A lone arginine, in a loop beside a run of helices, stood out at the site addressed here on a TNase-like domain-containing protein from Alphaproteobacteria. The binder was a nanobody, numbered sequentially along its chain rather than by an antibody scheme. All structures and outcomes were computed predictions, untested by experiment.

Target sequence: MIRTMAGATIAALAVAGLATTAAARRYQPPSSPLPIAATTGVPTSIHDGDTFRFGKLRVRVWGIDAPELETQFGPAARAQLVQLVADRRVTCRDTGKRNHDRIVAQCWNWQGIDLAAAMTRTGWAVNWSTFSHGRYLADQQAAQRERRGVFAYGVQPWR

Starting nanobody: QVQLVESGGGLVQAGGSLRLSCAASGRTSSINPMGWFRQAPGKERESVAAIFTIGGSTHYADSVKGRFTISRDNSKNTVYLQMNSLKPEDTAVYYCAADVLILTGGVDVRRYWGQGTQVTVSS

Folding the sequences together gives this model.
Amino acid sequence: MIRTMAGATIAALAVAGLATTAAARRYQPPSSPLPIAATTGVPTSIHDGDTFRFGKLRVRVWGIDAPELETQFGPAARAQLVQLVADRRVTCRDTGKRNHDRIVAQCWNWQGIDLAAAMTRTGWAVNWSTFSHGRYLADQQAAQRERRGVFAYGVQPWR
Amino acid sequence: QVQLVESGGGLVQAGGSLRLSCAASGRTSSINPMGWFRQAPGKERESVAAIFTIGGSTHYADSVKGRFTISRDNSKNTVYLQMNSLKPEDTAVYYCAADVLILTGGVDVRRYWGQGTQVTVSS
């Protein structure tokens, strides 16, 4: 279900350069009849760039949309999430939203890095403004300017 | 700190082949992806091919699909670009690039470049 909720098409910008060388109030978590809980553990599997498991619990990373595993960029997006998690503890705060059989949660790796922000900044997910209220838009714009991830080849991530 | 060294460029007749290599050294554990860009005289640098060192997927510019193949030797942190059916318009300086994810103090992605290797395709 959530994978078919391909959100707004995001326009891409392309720039190539040398060397290393530079939220919104529209989404509010609902008042949930279920407790808002933080879950910490080592993910037991990573399915794609925005979905992983703590055992039987499936987690959808809040606020972003990553390429589906079966698409051209899906395996690369999954690989980026694997690298960010590095088989270490991840802490997730449940938003109270559910998508099919997944909880929708904001998640941080063991270093305190927001997984959604990192996936977006590296160019392997896009800000899903319907849910994020623009929280990851700056990260997406930085990835676009630097031609990271899906933006490296002038490709529109989801059209 | 990552250093990239390209090799394998040269002069070749149209229709011929070349194989470029790019060896990465230094702090290579966080590299993803590695790839090739090229820059012809008077033109902007453009992406050619990339390989994602985790997962192994590849991507190619439309202009080289079916003719160029990128591959990686995981044991050596080396990527290769096999260039077949070369055309005069493939003439350019070819640059290896590697993106490094830095997680200290937040999220940063740094792109490192090689010095470039000249490929010249004569008609």

In the starting model, the binder's D99 formed a salt bridge with that arginine, target R148. CDR2 lay against the target helix bearing A76, A79 and Q83, while CDR3 reached from target L84 across A118 to R148. Each mutant was compared with the parent, the best design up to that point.

## Mutant 1

The change was S57N/L101G, and the predicted effect was a looser hold on the target. In the parent, CDR2 residue S57 only grazed target P75 and A76, whereas L101 in CDR3 rested against target Q83 and L84. The mutant could not be placed reliably. Glycine removes a hydrophobic side chain and frees the backbone, a plausible cost, but neither substitution was tested alone.

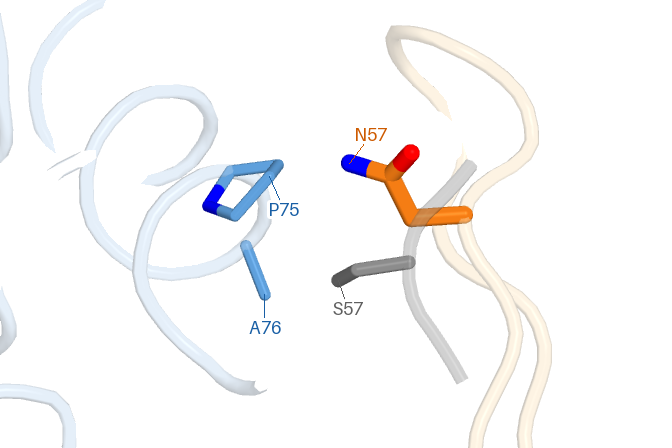
S57N near target P75 and A76, with the old side chain gray, the new one orange and target residues blue. Here and below, any dashes link polar atoms that lie close in one sampled model; a bond that most other predictions lack is treated as absent in the text.

## Mutant 2

The model suggested that L101->M left recognition of the target about the same. Methionine kept leucine's contacts with target Q83 and L84 and also reached T122. The pose shifted, bringing binder L103 against target I113. One flexible hydrophobic residue apparently served as well as the other, and the parent was retained.

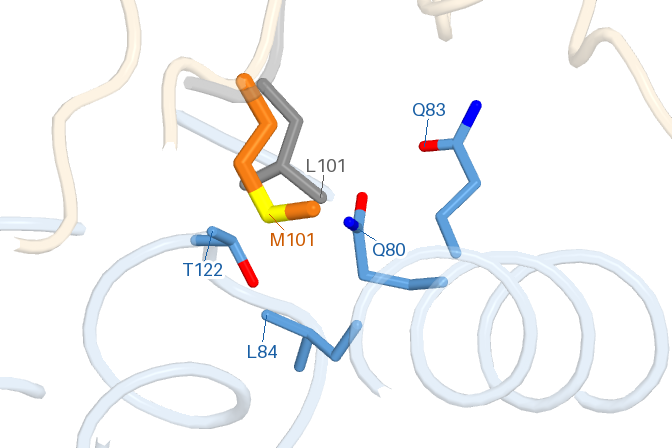
L101M with target Q80, Q83, L84 and T122, the old binder laid onto the new pose.

## Mutant 3

V107->A/R111->K was predicted to be unfavorable for binding. In CDR3, V107 had covered target I113, A118 and R121, and R111 had hydrogen-bonded to the backbone of target R147. No dependable pose emerged. Alanine covers less surface and lysine offers fewer hydrogen-bond donors, so either could have contributed.

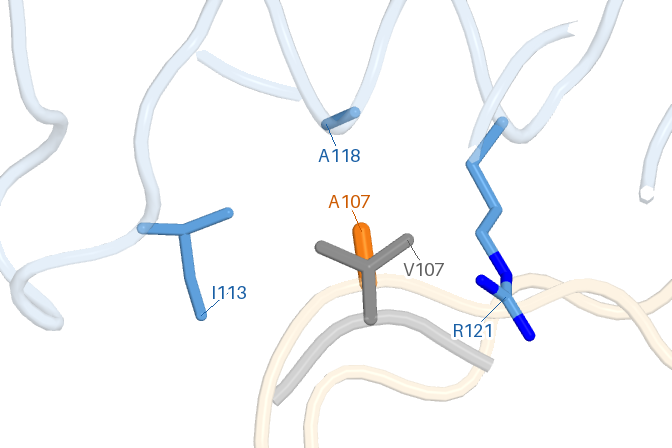
V107A beside target I113, A118 and R121.

## Mutant 4

The F52->S change hurt predicted binding. This CDR2 phenylalanine had lain against target A76 and W124, and with serine the binder's placement became uncertain. A small polar side chain probably left that hydrophobic patch uncovered.

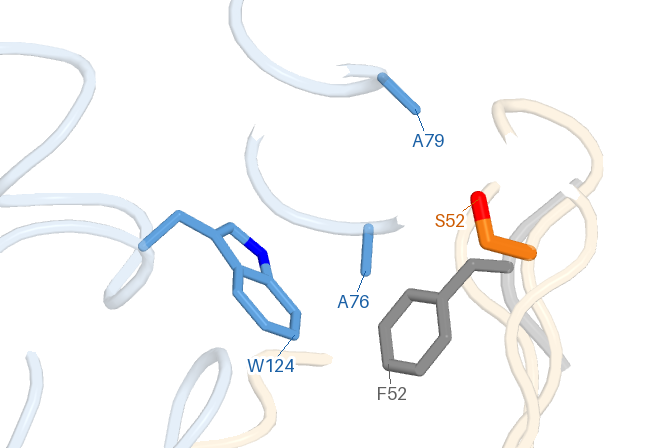
F52S with target A76, A79 and W124, the variant laid onto the earlier design's pose.

## Mutant 5

After R111->W, the expected affinity was lower. Arginine had lain along target R148, despite their like charges, while bonding to the backbone of R147. Tryptophan removed the repulsion but yielded no reliable complex, suggesting that arginine's reach and hydrogen bonding outweighed its charge penalty.

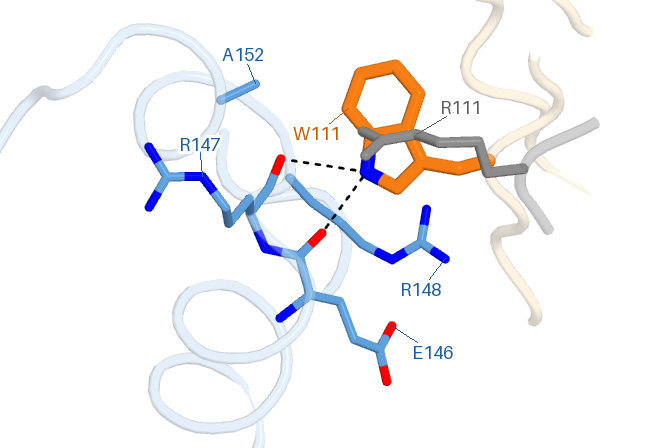
R111W near target E146, R147, R148 and A152.

## Mutant 6

With G55->T, predicted binding went up. Glycine had made no steady contact, whereas threonine gave CDR2 a side chain against target A79. The pose shifted: binder N32 gained a hydrogen bond to target Q83 and L103 met target I113, while binder A50, I54 and L101 lost contact with target Y153, A79 and Q83, respectively. The benefit may have come from this resettling as well as the new contact. This mutant became the parent.

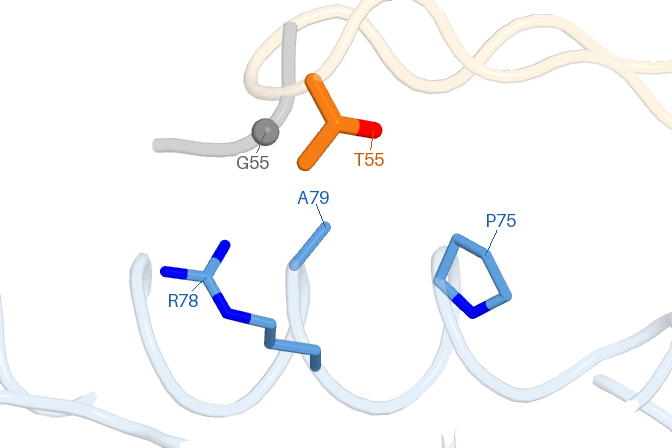
G55T beside target P75, R78 and A79.

## Mutant 7

The next change, F52->L/D99->E, tightened the modelled hold on the target. Leucine preserved the hydrophobic contacts with target A76 and W124. In CDR3, the longer glutamate lay against target R148 without aspartate's salt bridge. These contacts did not explain the gain, and both substitutions were carried forward.

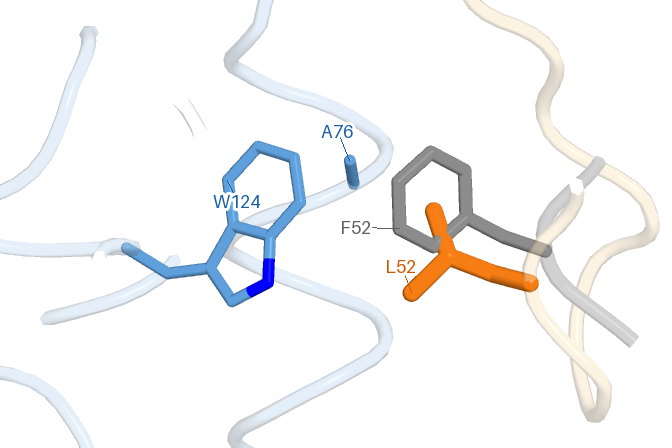
F52L against target A76 and W124.

## Mutant 8

The model suggested that V107->F greatly hindered recognition of the target. Valine had sat against target A117, A118 and R121, and the mutant had no trustworthy pose. In this parent, the larger ring may have been hard to accommodate.

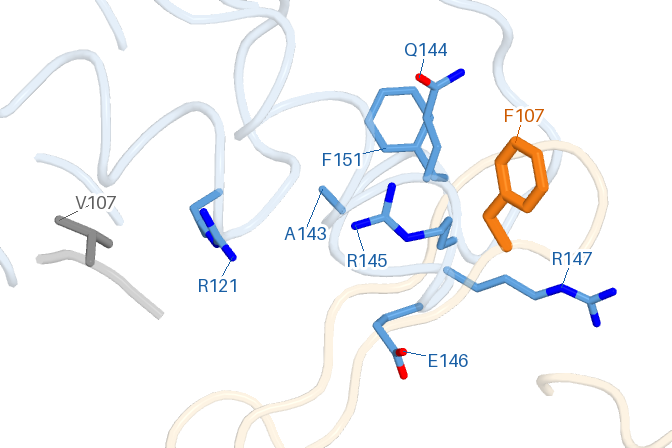
V107F laid onto the earlier design's pose, with target residues including R121, E146, R147 and F151.

## Mutant 9

V107->I/V109->E was predicted to be strongly unfavorable for binding. Besides enlarging position 107, it replaced a CDR3 valine that touched target R121, T122 and R148 and made a backbone hydrogen bond to R148. The complex could not be modelled with confidence. Glutamate might seem suited to two arginines, but burying it against their aliphatic stems could be costly; its effect was not isolated.

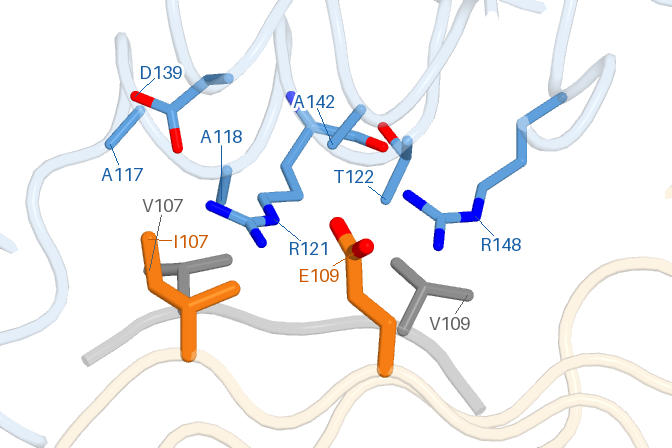
V107I and V109E laid onto the earlier design's pose, with target residues including A118, R121, T122 and R148.

## Mutant 10

The S30->N/V107->I change hurt predicted binding severely, again leaving the pose uncertain. S30 in CDR1 had only brushed target Q83, whereas V107 was seated on target A117, A118 and R121. Isoleucine was common to this mutant and the previous one, which made it the likelier cause without proving it.

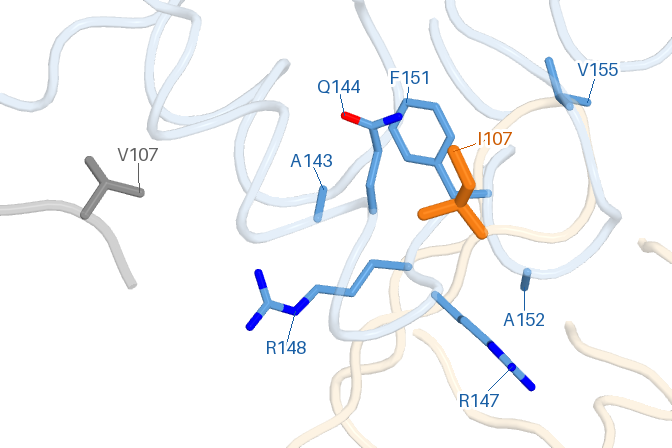
V107I laid onto the earlier design's pose, with target residues including R147, R148 and F151.

## Mutant 11

After L103->K, the computed affinity was higher. This CDR3 leucine had leaned on target Q111 and I113. Lysine kept the I113 contact, added G112 and hydrogen-bonded to the backbone of Q111. Binder L101 also reached target I113, although R111 lost its bond to target R147. A long aliphatic chain with a polar tip seemed to suit this loop, and the substitution was kept.

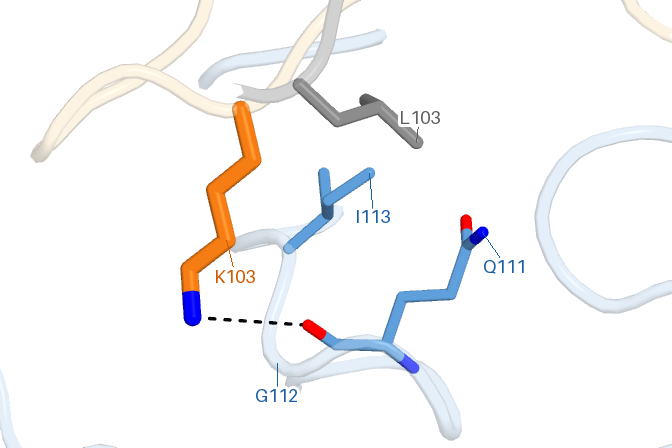
L103K beside target Q111, G112 and I113.

## Mutant 12

With T55->I/K103->P, predicted binding went down sharply. Isoleucine touched target A79 as threonine had. Proline retained target I113 but lost G112 and the hydrogen bond to Q111, and may also have constrained CDR3. The visible losses thus lay at position 103, though a cost at 55 could not be excluded.

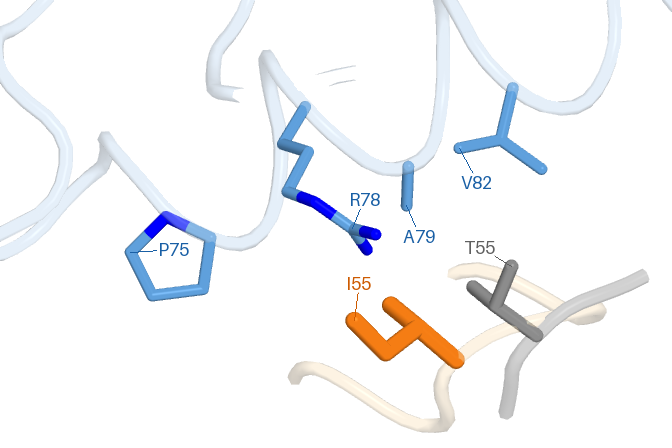
T55I near target P75, R78, A79 and V82.

## Mutant 13

The change L52->F/V107->F made the modelled hold far tighter. The restored F52 spanned target A76, A79, Q80 and W124, where leucine had touched only the alanines. F107 added target I113 to valine's contacts but gave up a backbone hydrogen bond to R121. Binder H59 gained a hydrogen bond to target Q72 and A61 met target Y153, while the N32 bond to target Q83 was among the contacts lost.

Both substitutions were carried forward. F107 had fared poorly in mutant 8, alongside L52 and L103, so its value appeared to depend on the rest of the binder.

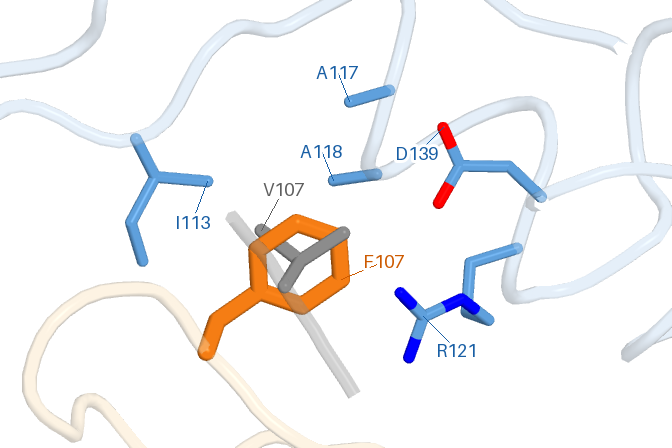
V107F among target I113, A117, A118, R121 and D139.

## Mutant 14

The model suggested that I54->M/S57->Y enhanced recognition of the target. Isoleucine had touched only target Q83; methionine extended over V82, Q83 and A86 and made a backbone hydrogen bond to Q83. Tyrosine settled onto target P75 and A76, where serine had made only glancing contact. Binder N32 and T53 gained hydrogen bonds to target Q80 and Q83, respectively, while H59 lost its bond to target Q72. Fuller coverage of the helix probably helped, and the pair was kept.

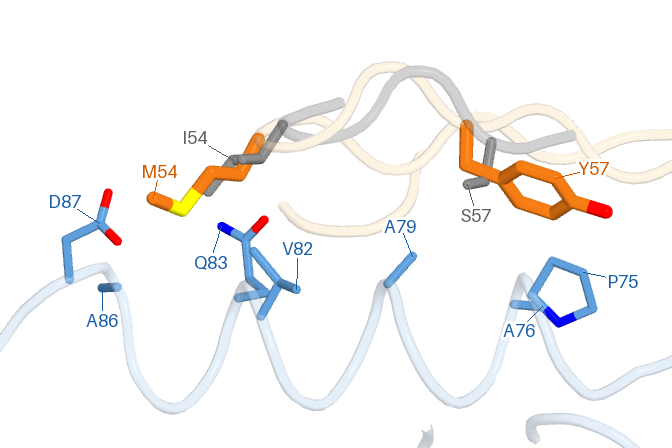
I54M and S57Y along target P75, A76, A79, V82, Q83 and A86.

## Mutant 15

F52->Y/L101->Y was predicted to be highly unfavorable for binding. Y52 hydrogen-bonded to target W124 and kept A79 but lost A76 and Q80. Y101 rested on target I113, which leucine had only skimmed. The new hydrogen bonds from binder N32 and T53 disappeared. The hydroxyl at 52 may have unseated the ring, although Y101 could also have disturbed the fit.

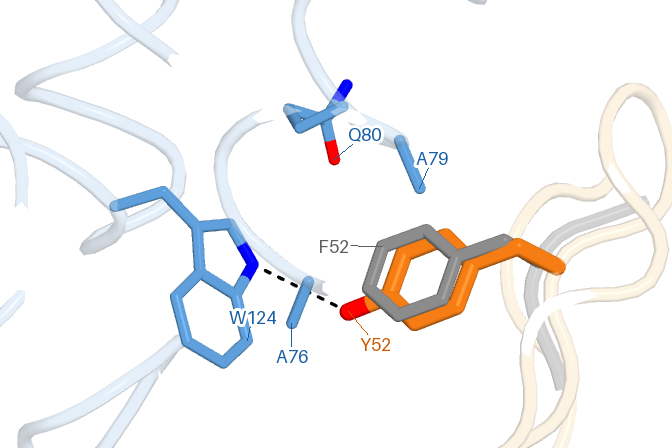
F52Y with target A76, A79, Q80 and W124.

## Mutant 16

The F107->Y/V109->Y change hurt predicted binding. Y107 formed a hydrogen bond with target D139 but left I113 and A118, while Y109 reproduced valine's contacts. The polar bond apparently did not repay the lost hydrophobic contact, though the bulk of Y109 may also have mattered.

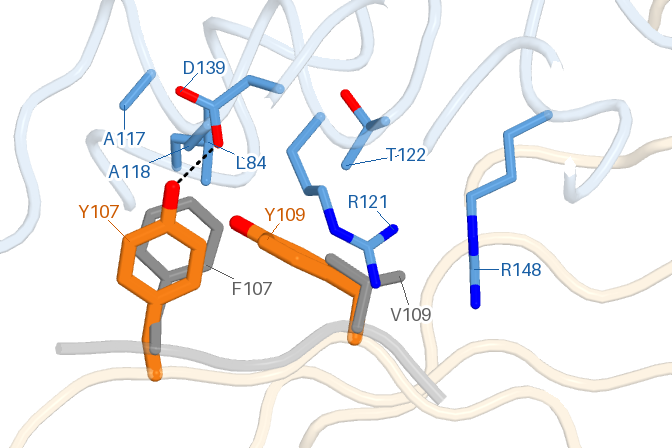
F107Y and Y109, the replacement for V109, with target residues including A118, R121, T122, D139 and R148.

## Final design

Mutant 14 was the best design overall, with a confidently modelled interface and far better predicted binding than the start. It carried I54->M/G55->T/S57->Y/D99->E/L103->K/V107->F, with F52 restored.

Final nanobody: QVQLVESGGGLVQAGGSLRLSCAASGRTSSINPMGWFRQAPGKERESVAAIFTMTGYTHYADSVKGRFTISRDNSKNTVYLQMNSLKPEDTAVYYCAAEVLIKTGGFDVRRYWGQGTQVTVSS

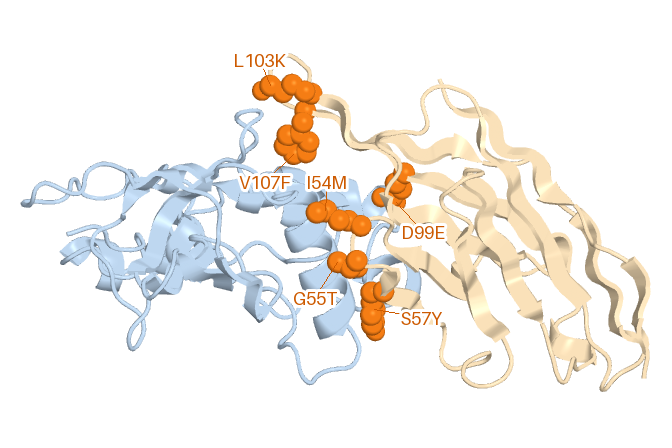
The final complex, with the target pale blue, the binder pale orange and side chains that differ from the start as orange spheres.

The predictions favored broad, largely nonpolar coverage of the target helix from P75 to A86. Binder F52 lay over target A76 and W124, flanked by M54, T55 and Y57, while N32 and T53 supplied hydrogen bonds to the helix's glutamines. Leucine was workable at 52, but serine was not favored.

In CDR3, the predictions favored lysine at 103 beside target I113, and phenylalanine at 107 over target A118 and R121, the latter only in company with F52 and K103. Around target R148, the final model placed an acidic E99 in a salt bridge, a compact V109 bonded through the backbone, and R111 bonded to the adjacent target backbone, where tryptophan had scored no place. Glycine at 101, proline at 103, alanine or isoleucine at 107, glutamate at 109, and tyrosine at 52, 101, 107 or 109 were best avoided, although each was seen only in a disfavored double mutant.